# Designing a minibinder for RecX

The target is the regulatory protein RecX from Weeksellaceae.

Target sequence: MNFSKDNQKKIYTIDEIKDKMAKYCLYQDRCHWEVEKKLRDFDLIPEAKDEILFKLIHYGFLNEERFVHSFVRGKVNQKMWGRNRLRQELKMRQIDQKLIEKAFKEEIDLDKYWNNLLHLTQKKFNLLASERESFKKINKVKAYLAYKGYEFDLMNDAIETVKTKE

Starting binder sequence: MTYREALEELKRLVERIKEGDEEALDELKELIRNAPSAALAIALSFAFHFMSFEDFDGIEELLEDLQEFVDEEEEQ

A model of the two together, with the target as the first chain:
Amino acid sequence: MNFSKDNQKKIYTIDEIKDKMAKYCLYQDRCHWEVEKKLRDFDLIPEAKDEILFKLIHYGFLNEERFVHSFVRGKVNQKMWGRNRLRQELKMRQIDQKLIEKAFKEEIDLDKYWNNLLHLTQKKFNLLASERESFKKINKVKAYLAYKGYEFDLMNDAIETVKTKE
Amino acid sequence: MTYREALEELKRLVERIKEGDEEALDELKELIRNAPSAALAIALSFAFHFMSFEDFDGIEELLEDLQEFVDEEEEQ
């Protein structure tokens, strides 16, 4: 009789694992890095892992380009992220640089991107209305826009635009 | 340390700064040094900047972003 801890790890067949991974990918678009992380839950030999990955790609459950385009579109539209933050987040997920830049070109409407930046800049200035020192106000706005991932030249342009309206 | 542990420690540090505890900034520097990843260290460095300027709206947004990341890491 085994006196060690209960074995919490359930044994799954390869087909059960394929089904679980397909459901994982259906819940939302996934990249390779995410799928490989999830596969570590199953103690697979490399050949079995490769077979599962091949099937996920073949049947369209895993598509890195679709993931990147969906990620870029979603973060710009819902979080108003700039390209520097998008790039950082996608590089962390081991996405190829060429694919990142292609998605930026195809998914980012530059007028909307600029208007997002202007909106965030104006909003931050309004929240800092009580800050009387102009230098401190501008530094706080710059730090916030950098956190959102906006390029320094564009953020400087946006700050000048908002300043001329105050 | 885990991302959840870092998030909870950052929340405690933010409350201490709101109460005027300046040592919280030094403790945040130590949290950055001990960060388990470059991505978390970058996020904590932005937190340090927001807290140094007492930008509490900025830190609240950062805390929300970290909470979402932690929730995604814990999904099944």

Every structure and every effect on binding described here is predicted by computation rather than measured.

## The binder's helices and their contacts

Trial 1. What does I42R, in binder helix 3, do to the complex?

Result: Predicted stability stays about the same, so the starting design is kept. Isoleucine rests against target Q88. Arginine preserves that contact and adds a hydrogen bond to Q88, with no evident net benefit.

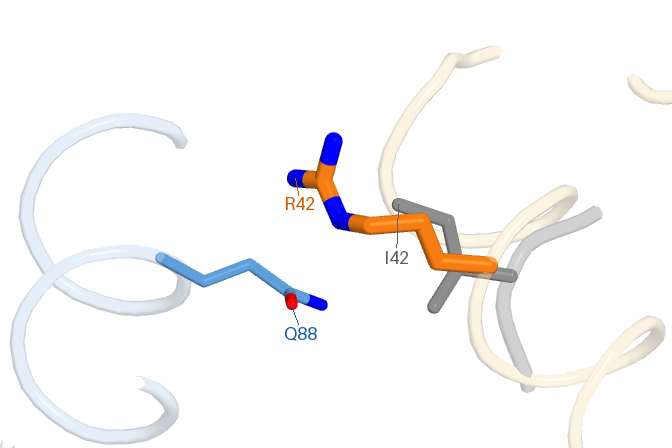
I42R beside target Q88, with the old side chain in gray, the new one in orange and the target in blue. The close-ups each come from a single predicted structure, whose polar contacts are dashed; a bond that most other predictions lack is treated as absent in the text.

Trial 2. What happens when G58E and L62V are made together in binder helix 4?

Result: The pair is predicted to destabilize the complex greatly and is dropped. Where glycine only grazes target K124, glutamate forms a salt bridge with it and also lies against target Y144. Valine keeps leucine's contact with target Y147. However, binder D55 loses its own bridge to K124, and binder F53 loses its packing and backbone hydrogen bond with target K140. The glutamate may compete for K124 and displace its neighbors, though this trial cannot separate the replacements.

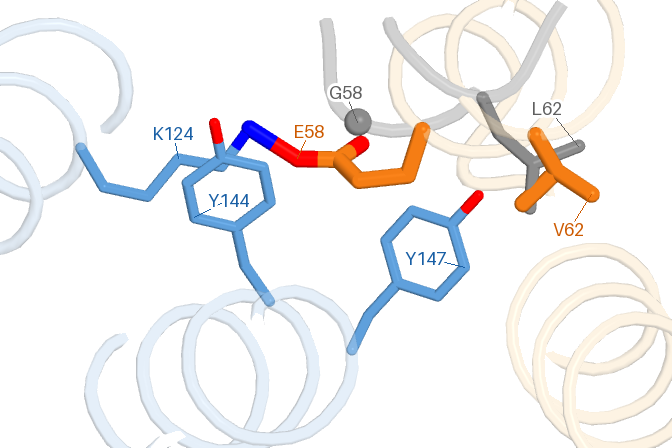
G58E and L62V with target K124, Y144 and Y147.

Trial 3. How does A39G, in binder helix 3, fare?

Result: It is predicted to leave stability essentially unchanged and is not kept. Alanine's methyl group only brushes target M92, and glycine makes no lasting contact, so there seems to be little to lose.

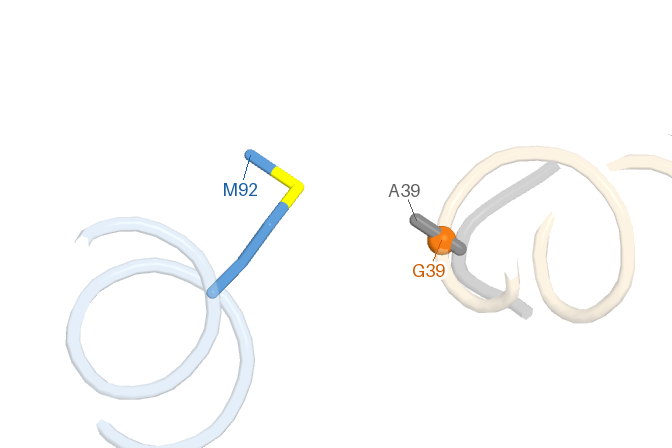
A39G near target M92.

Trial 4. What comes of combining I42R with I17L in binder helix 1?

Result: The complex is predicted to be about as stable as before, and the starting design remains the best design so far. Binder position 17 has no steady hold on the target with either side chain. The arginine again lies against target Q88, this time without the hydrogen bond.

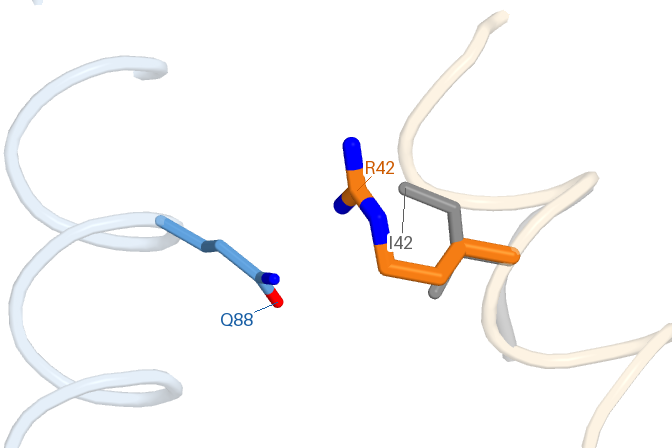
I42R next to target Q88.

## Around target K79 and R85

Trial 5. What is the effect of D65Y in binder helix 4?

Result: This replacement is predicted to destabilize the complex severely, so aspartate stays. Binder D65 forms salt bridges with target K79 and R85 and a hydrogen bond with target Y147. A compact carboxylate suits this positively charged site, and a bulky, neutral tyrosine probably cannot take over its role. The variant cannot be placed reliably on the target, so its own contacts are unknown.

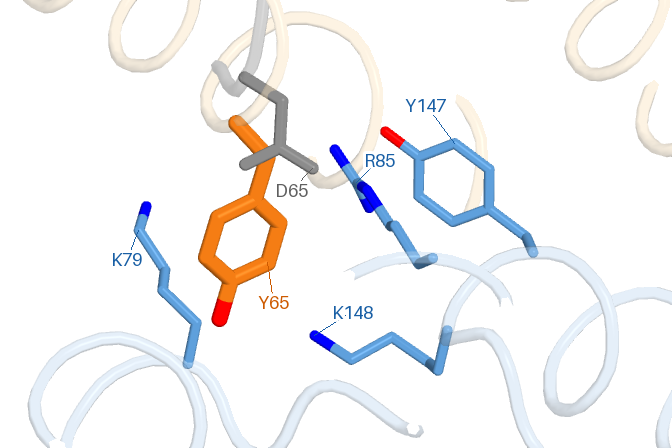
D65Y laid onto the earlier design's pose, with target K79, R85, Y147 and K148.

Trial 6. What about D65M together with E75W, near the end of the same helix?

Result: A large destabilization is predicted, and both are discarded. Methionine lacks the charge that pairs with target K79 and R85, while tryptophan removes the acid that pairs with target R30. No dependable bound arrangement emerges. Given trial 5, losing binder D65 could be explanation enough, leaving the cost of E75W unknown.

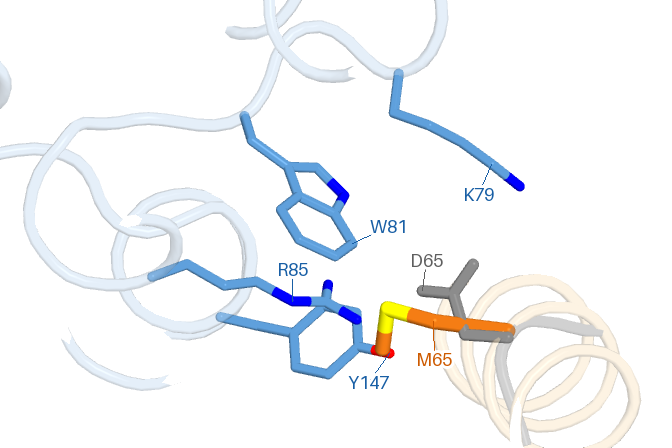
D65M laid onto the earlier design's pose, with target K79, W81, R85 and Y147.

## Target Q88 and the helix bearing Y147

Trial 7. How does the complex respond to I42R with H49I, both in binder helix 3?

Result: Together they are predicted to stabilize the complex, and both enter the best design so far. Arginine packs against target Q88 and hydrogen bonds to it, as in trial 1. Histidine has no steady target contact, whereas isoleucine lightly touches target A143. Because I42R alone changes little, the gain appears to depend on H49I, alone or in combination. So faint a contact does not explain it well.

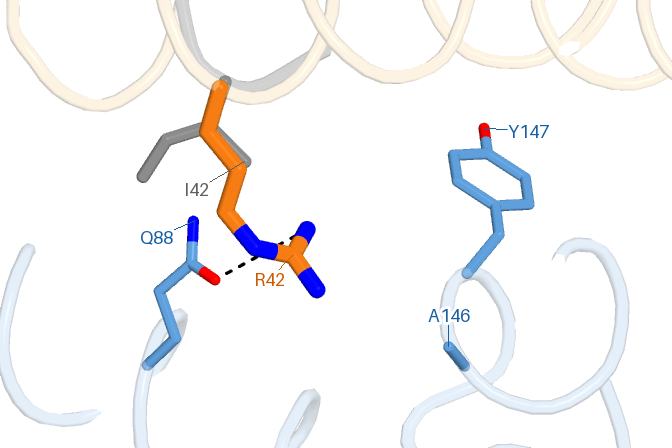
I42R with target Q88, A146 and Y147.

Trial 8. On this new background, what do F50L in binder helix 3 and D57L in helix 4 do?

Result: They are predicted to destabilize the complex sharply and are not kept. The ring of binder F50 lies across target A143, Y144 and Y147, while binder D57 only skims target K124 and L127. The variant's placement is uncertain. A smaller, nonaromatic leucine plausibly covers the tyrosine patch poorly, but losing an acid near K124 may also matter.

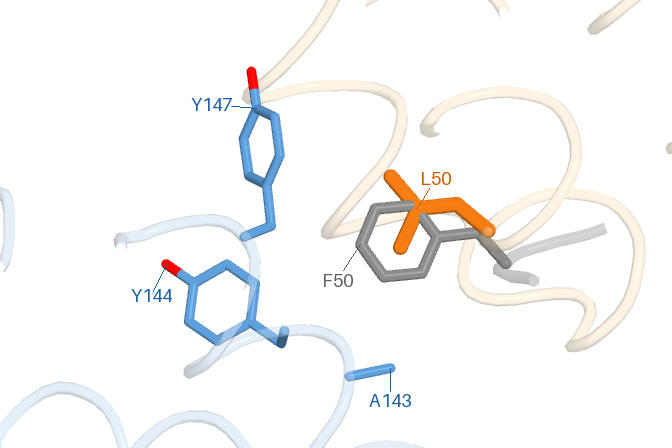
F50L with target A143, Y144 and Y147.

Trial 9. What follows from R42E and F46I in binder helix 3?

Result: The prediction is a strong destabilization, so binder R42 and F46 remain. Glutamate still hydrogen bonds to target Q88 but no longer packs against it. Phenylalanine reaches target A146 and Y147, whereas isoleucine reaches only Y147. New packing between binder E61 and target K148 evidently does not compensate. Reduced surface coverage may be responsible, although the charge reversal cannot be separated from the loss of the ring.

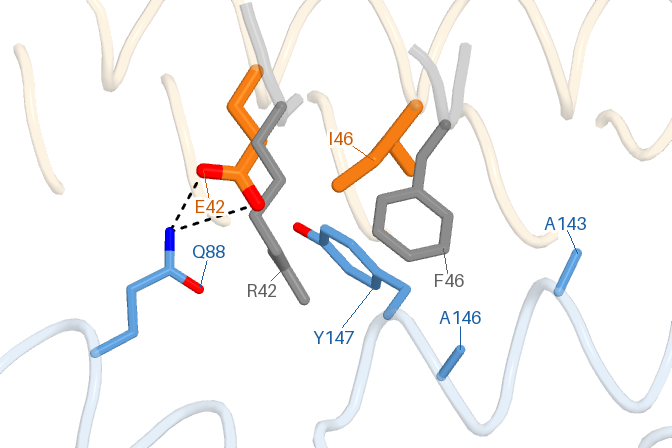
F46I and R42E with target Q88, A143, A146 and Y147.

Trial 10. How do E61S and D65V, a turn apart in binder helix 4, affect the complex?

Result: These replacements are predicted to destabilize it greatly, and neither is adopted. Binder E61 lies against target Y144, hydrogen bonds to it and forms a salt bridge with target K148. Serine is shorter and uncharged, and valine cannot supply aspartate's bonds to target K79, R85 and Y147. The variant has no trustworthy bound position. Since replacing D65 alone is already costly in trial 5, the share due to E61S is unclear.

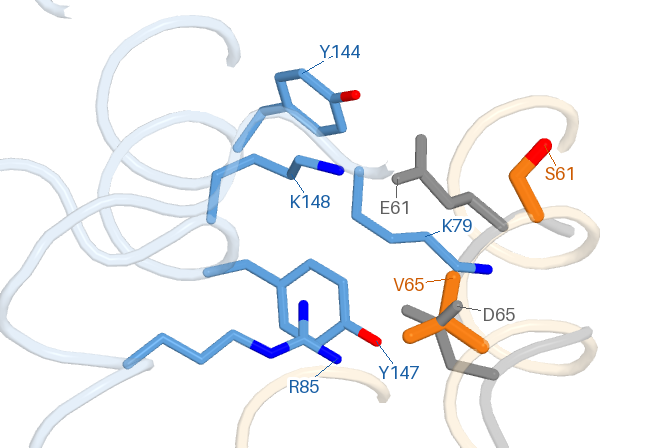
E61S and D65V laid onto the earlier design's pose, with target K79, R85, Y144, Y147 and K148.

## Around target K140, K124 and Y147

Trial 11. What does F53L, late in binder helix 3, change?

Result: It is predicted neither to stabilize nor to destabilize the complex appreciably, so phenylalanine stays. Leucine sits against target N139 and K140 just as phenylalanine does, suggesting that this spot does not need a ring. Elsewhere, binder A39 settles against target M92 and binder R42 against target R85, the latter bringing like charges close together.

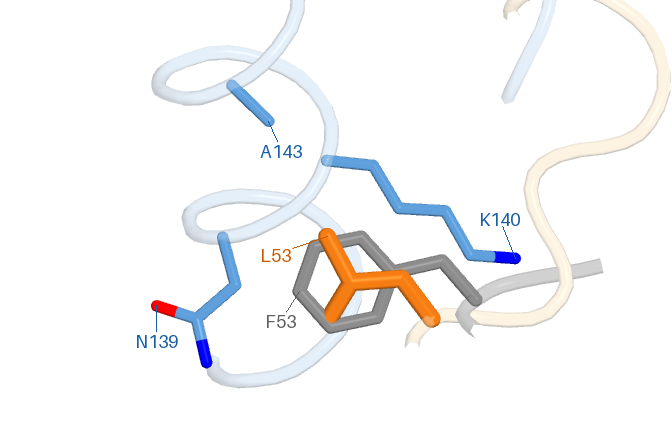
F53L with target N139, K140 and A143.

Trial 12. What happens with D55Q, in the loop between binder helices 3 and 4, plus L62D?

Result: The combination is predicted to destabilize the complex heavily and is set aside. Neutral glutamine cannot keep aspartate's salt bridge with target K124. L62D puts a charge where leucine meets the ring of target Y147, and shielding a carboxylate from water is usually costly. Either could contribute, and the variant yields no reliable bound structure to inspect.

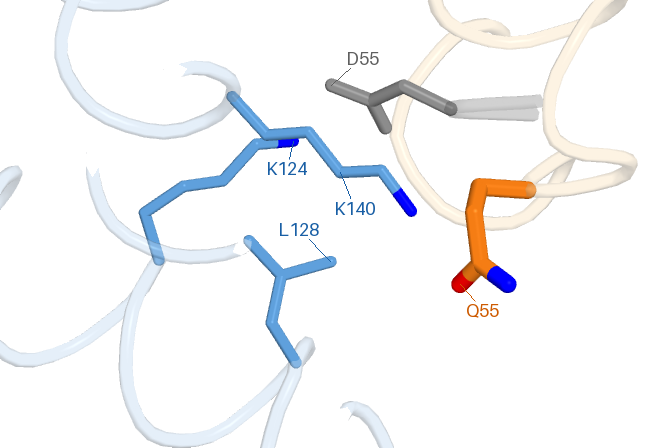
D55Q with target K124, L128 and K140.

Trial 13. How does the binder fare with I49E and L62V?

Result: Little change in stability is predicted, and the best design so far stands. Glutamate rests against target A143, which isoleucine only grazes, so binder position 49 apparently need not be hydrophobic. Valine maintains the contact with target Y147, and the added contacts of trial 11 recur, including the close like charges. The tolerance of valine here points toward G58E as the trouble in trial 2, though the backgrounds differ.

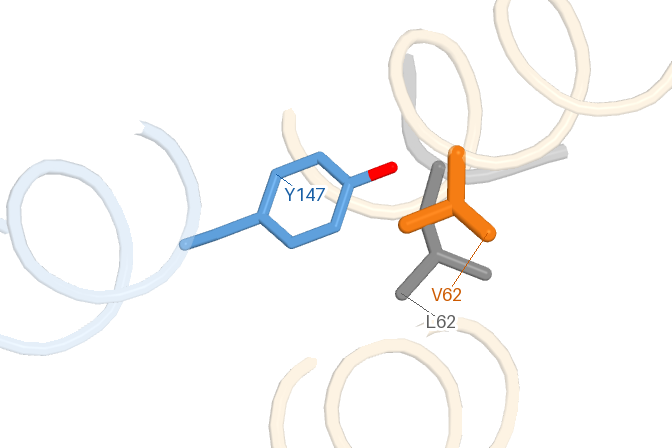
L62V beside target Y147.

Trial 14. What if the same binder positions receive I49L and L62R?

Result: This pair is predicted to destabilize the complex by a wide margin and is dropped. I49L is a mild exchange at a position that hardly reaches target A143, while L62R brings a long, positive side chain to the contact with target Y147, near target R85 and K148. Crowding or repulsion from arginine seems the likelier cause, but it is not tested alone and the variant cannot be positioned with confidence.

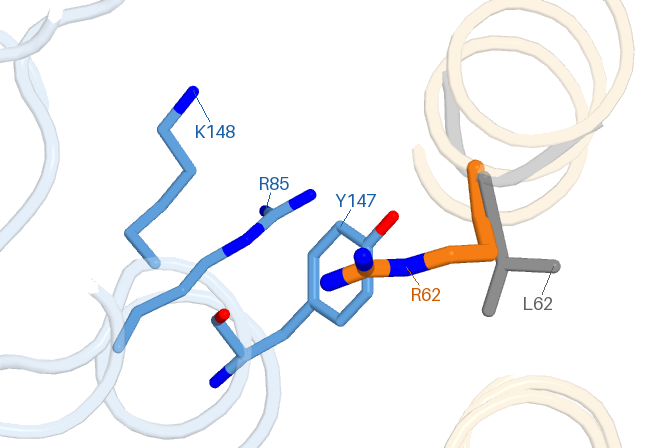
L62R laid onto the earlier design's pose, with target R85, Y147 and K148.

Trial 15. What is the effect of G58S, early in binder helix 4?

Result: The replacement is predicted to stabilize the complex and is carried forward. Glycine's glancing contact with target K124 becomes a hydrogen bond from serine, and binder D55 keeps its salt bridge to that lysine. Unlike the glutamate of trial 2, a small, neutral side chain seems able to join this arrangement without disrupting it.

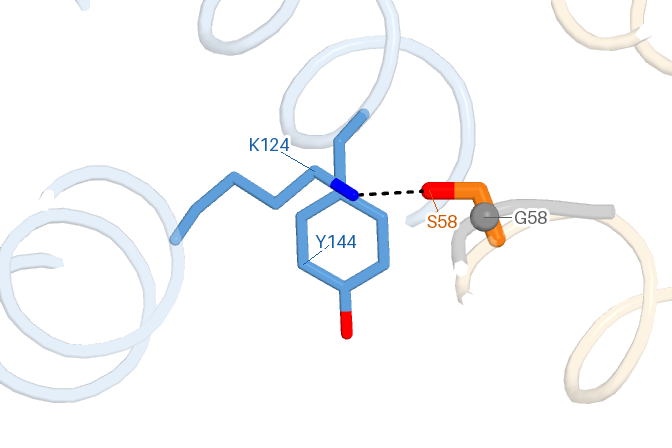
G58S with target K124 and Y144.

## The whole interface

The best design overall carries I42R, H49I and G58S. Together these are predicted to stabilize the complex greatly relative to the start, with a confidently modelled interface.

Final binder sequence: MTYREALEELKRLVERIKEGDEEALDELKELIRNAPSAALARALSFAFIFMSFEDFDSIEELLEDLQEFVDEEEEQ

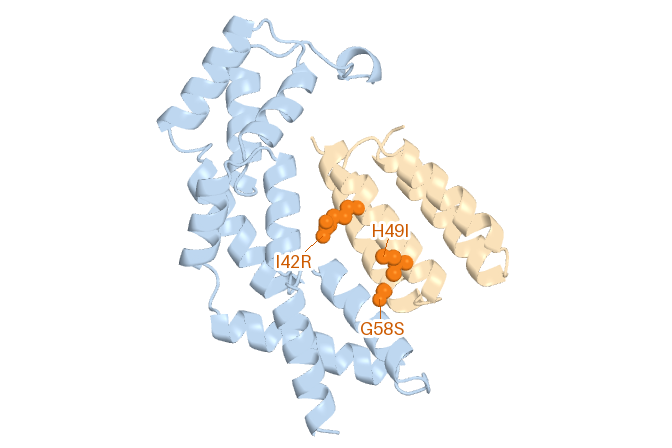
The final complex, with the target in pale blue, the binder in pale orange and side chains that differ from the start as orange spheres.

The predictions favor a hydrophobic center over target A143, Y144, A146 and Y147, made of aromatic rings at binder positions 46 and 50 and an aliphatic side chain, leucine or apparently valine, at 62. Around it, they favor acids facing the target's positive charges. Binder D65, paired with target K79 and R85, has the most direct support. Binder D55, E61, E68 and E73 bridge to target K124, K148, K79 and K37 respectively, although none is tested alone.

At the binder's margins, the predictions favor a small hydrogen-bonding residue at 58 and the combination of R42 with I49, while position 53 accepts phenylalanine or leucine. They argue against removing the acid at 65. On the evidence of paired replacements, they also discourage shrinking F46 or F50, putting either charge at 62, and adding a salt bridge at 58 at the expense of existing contacts.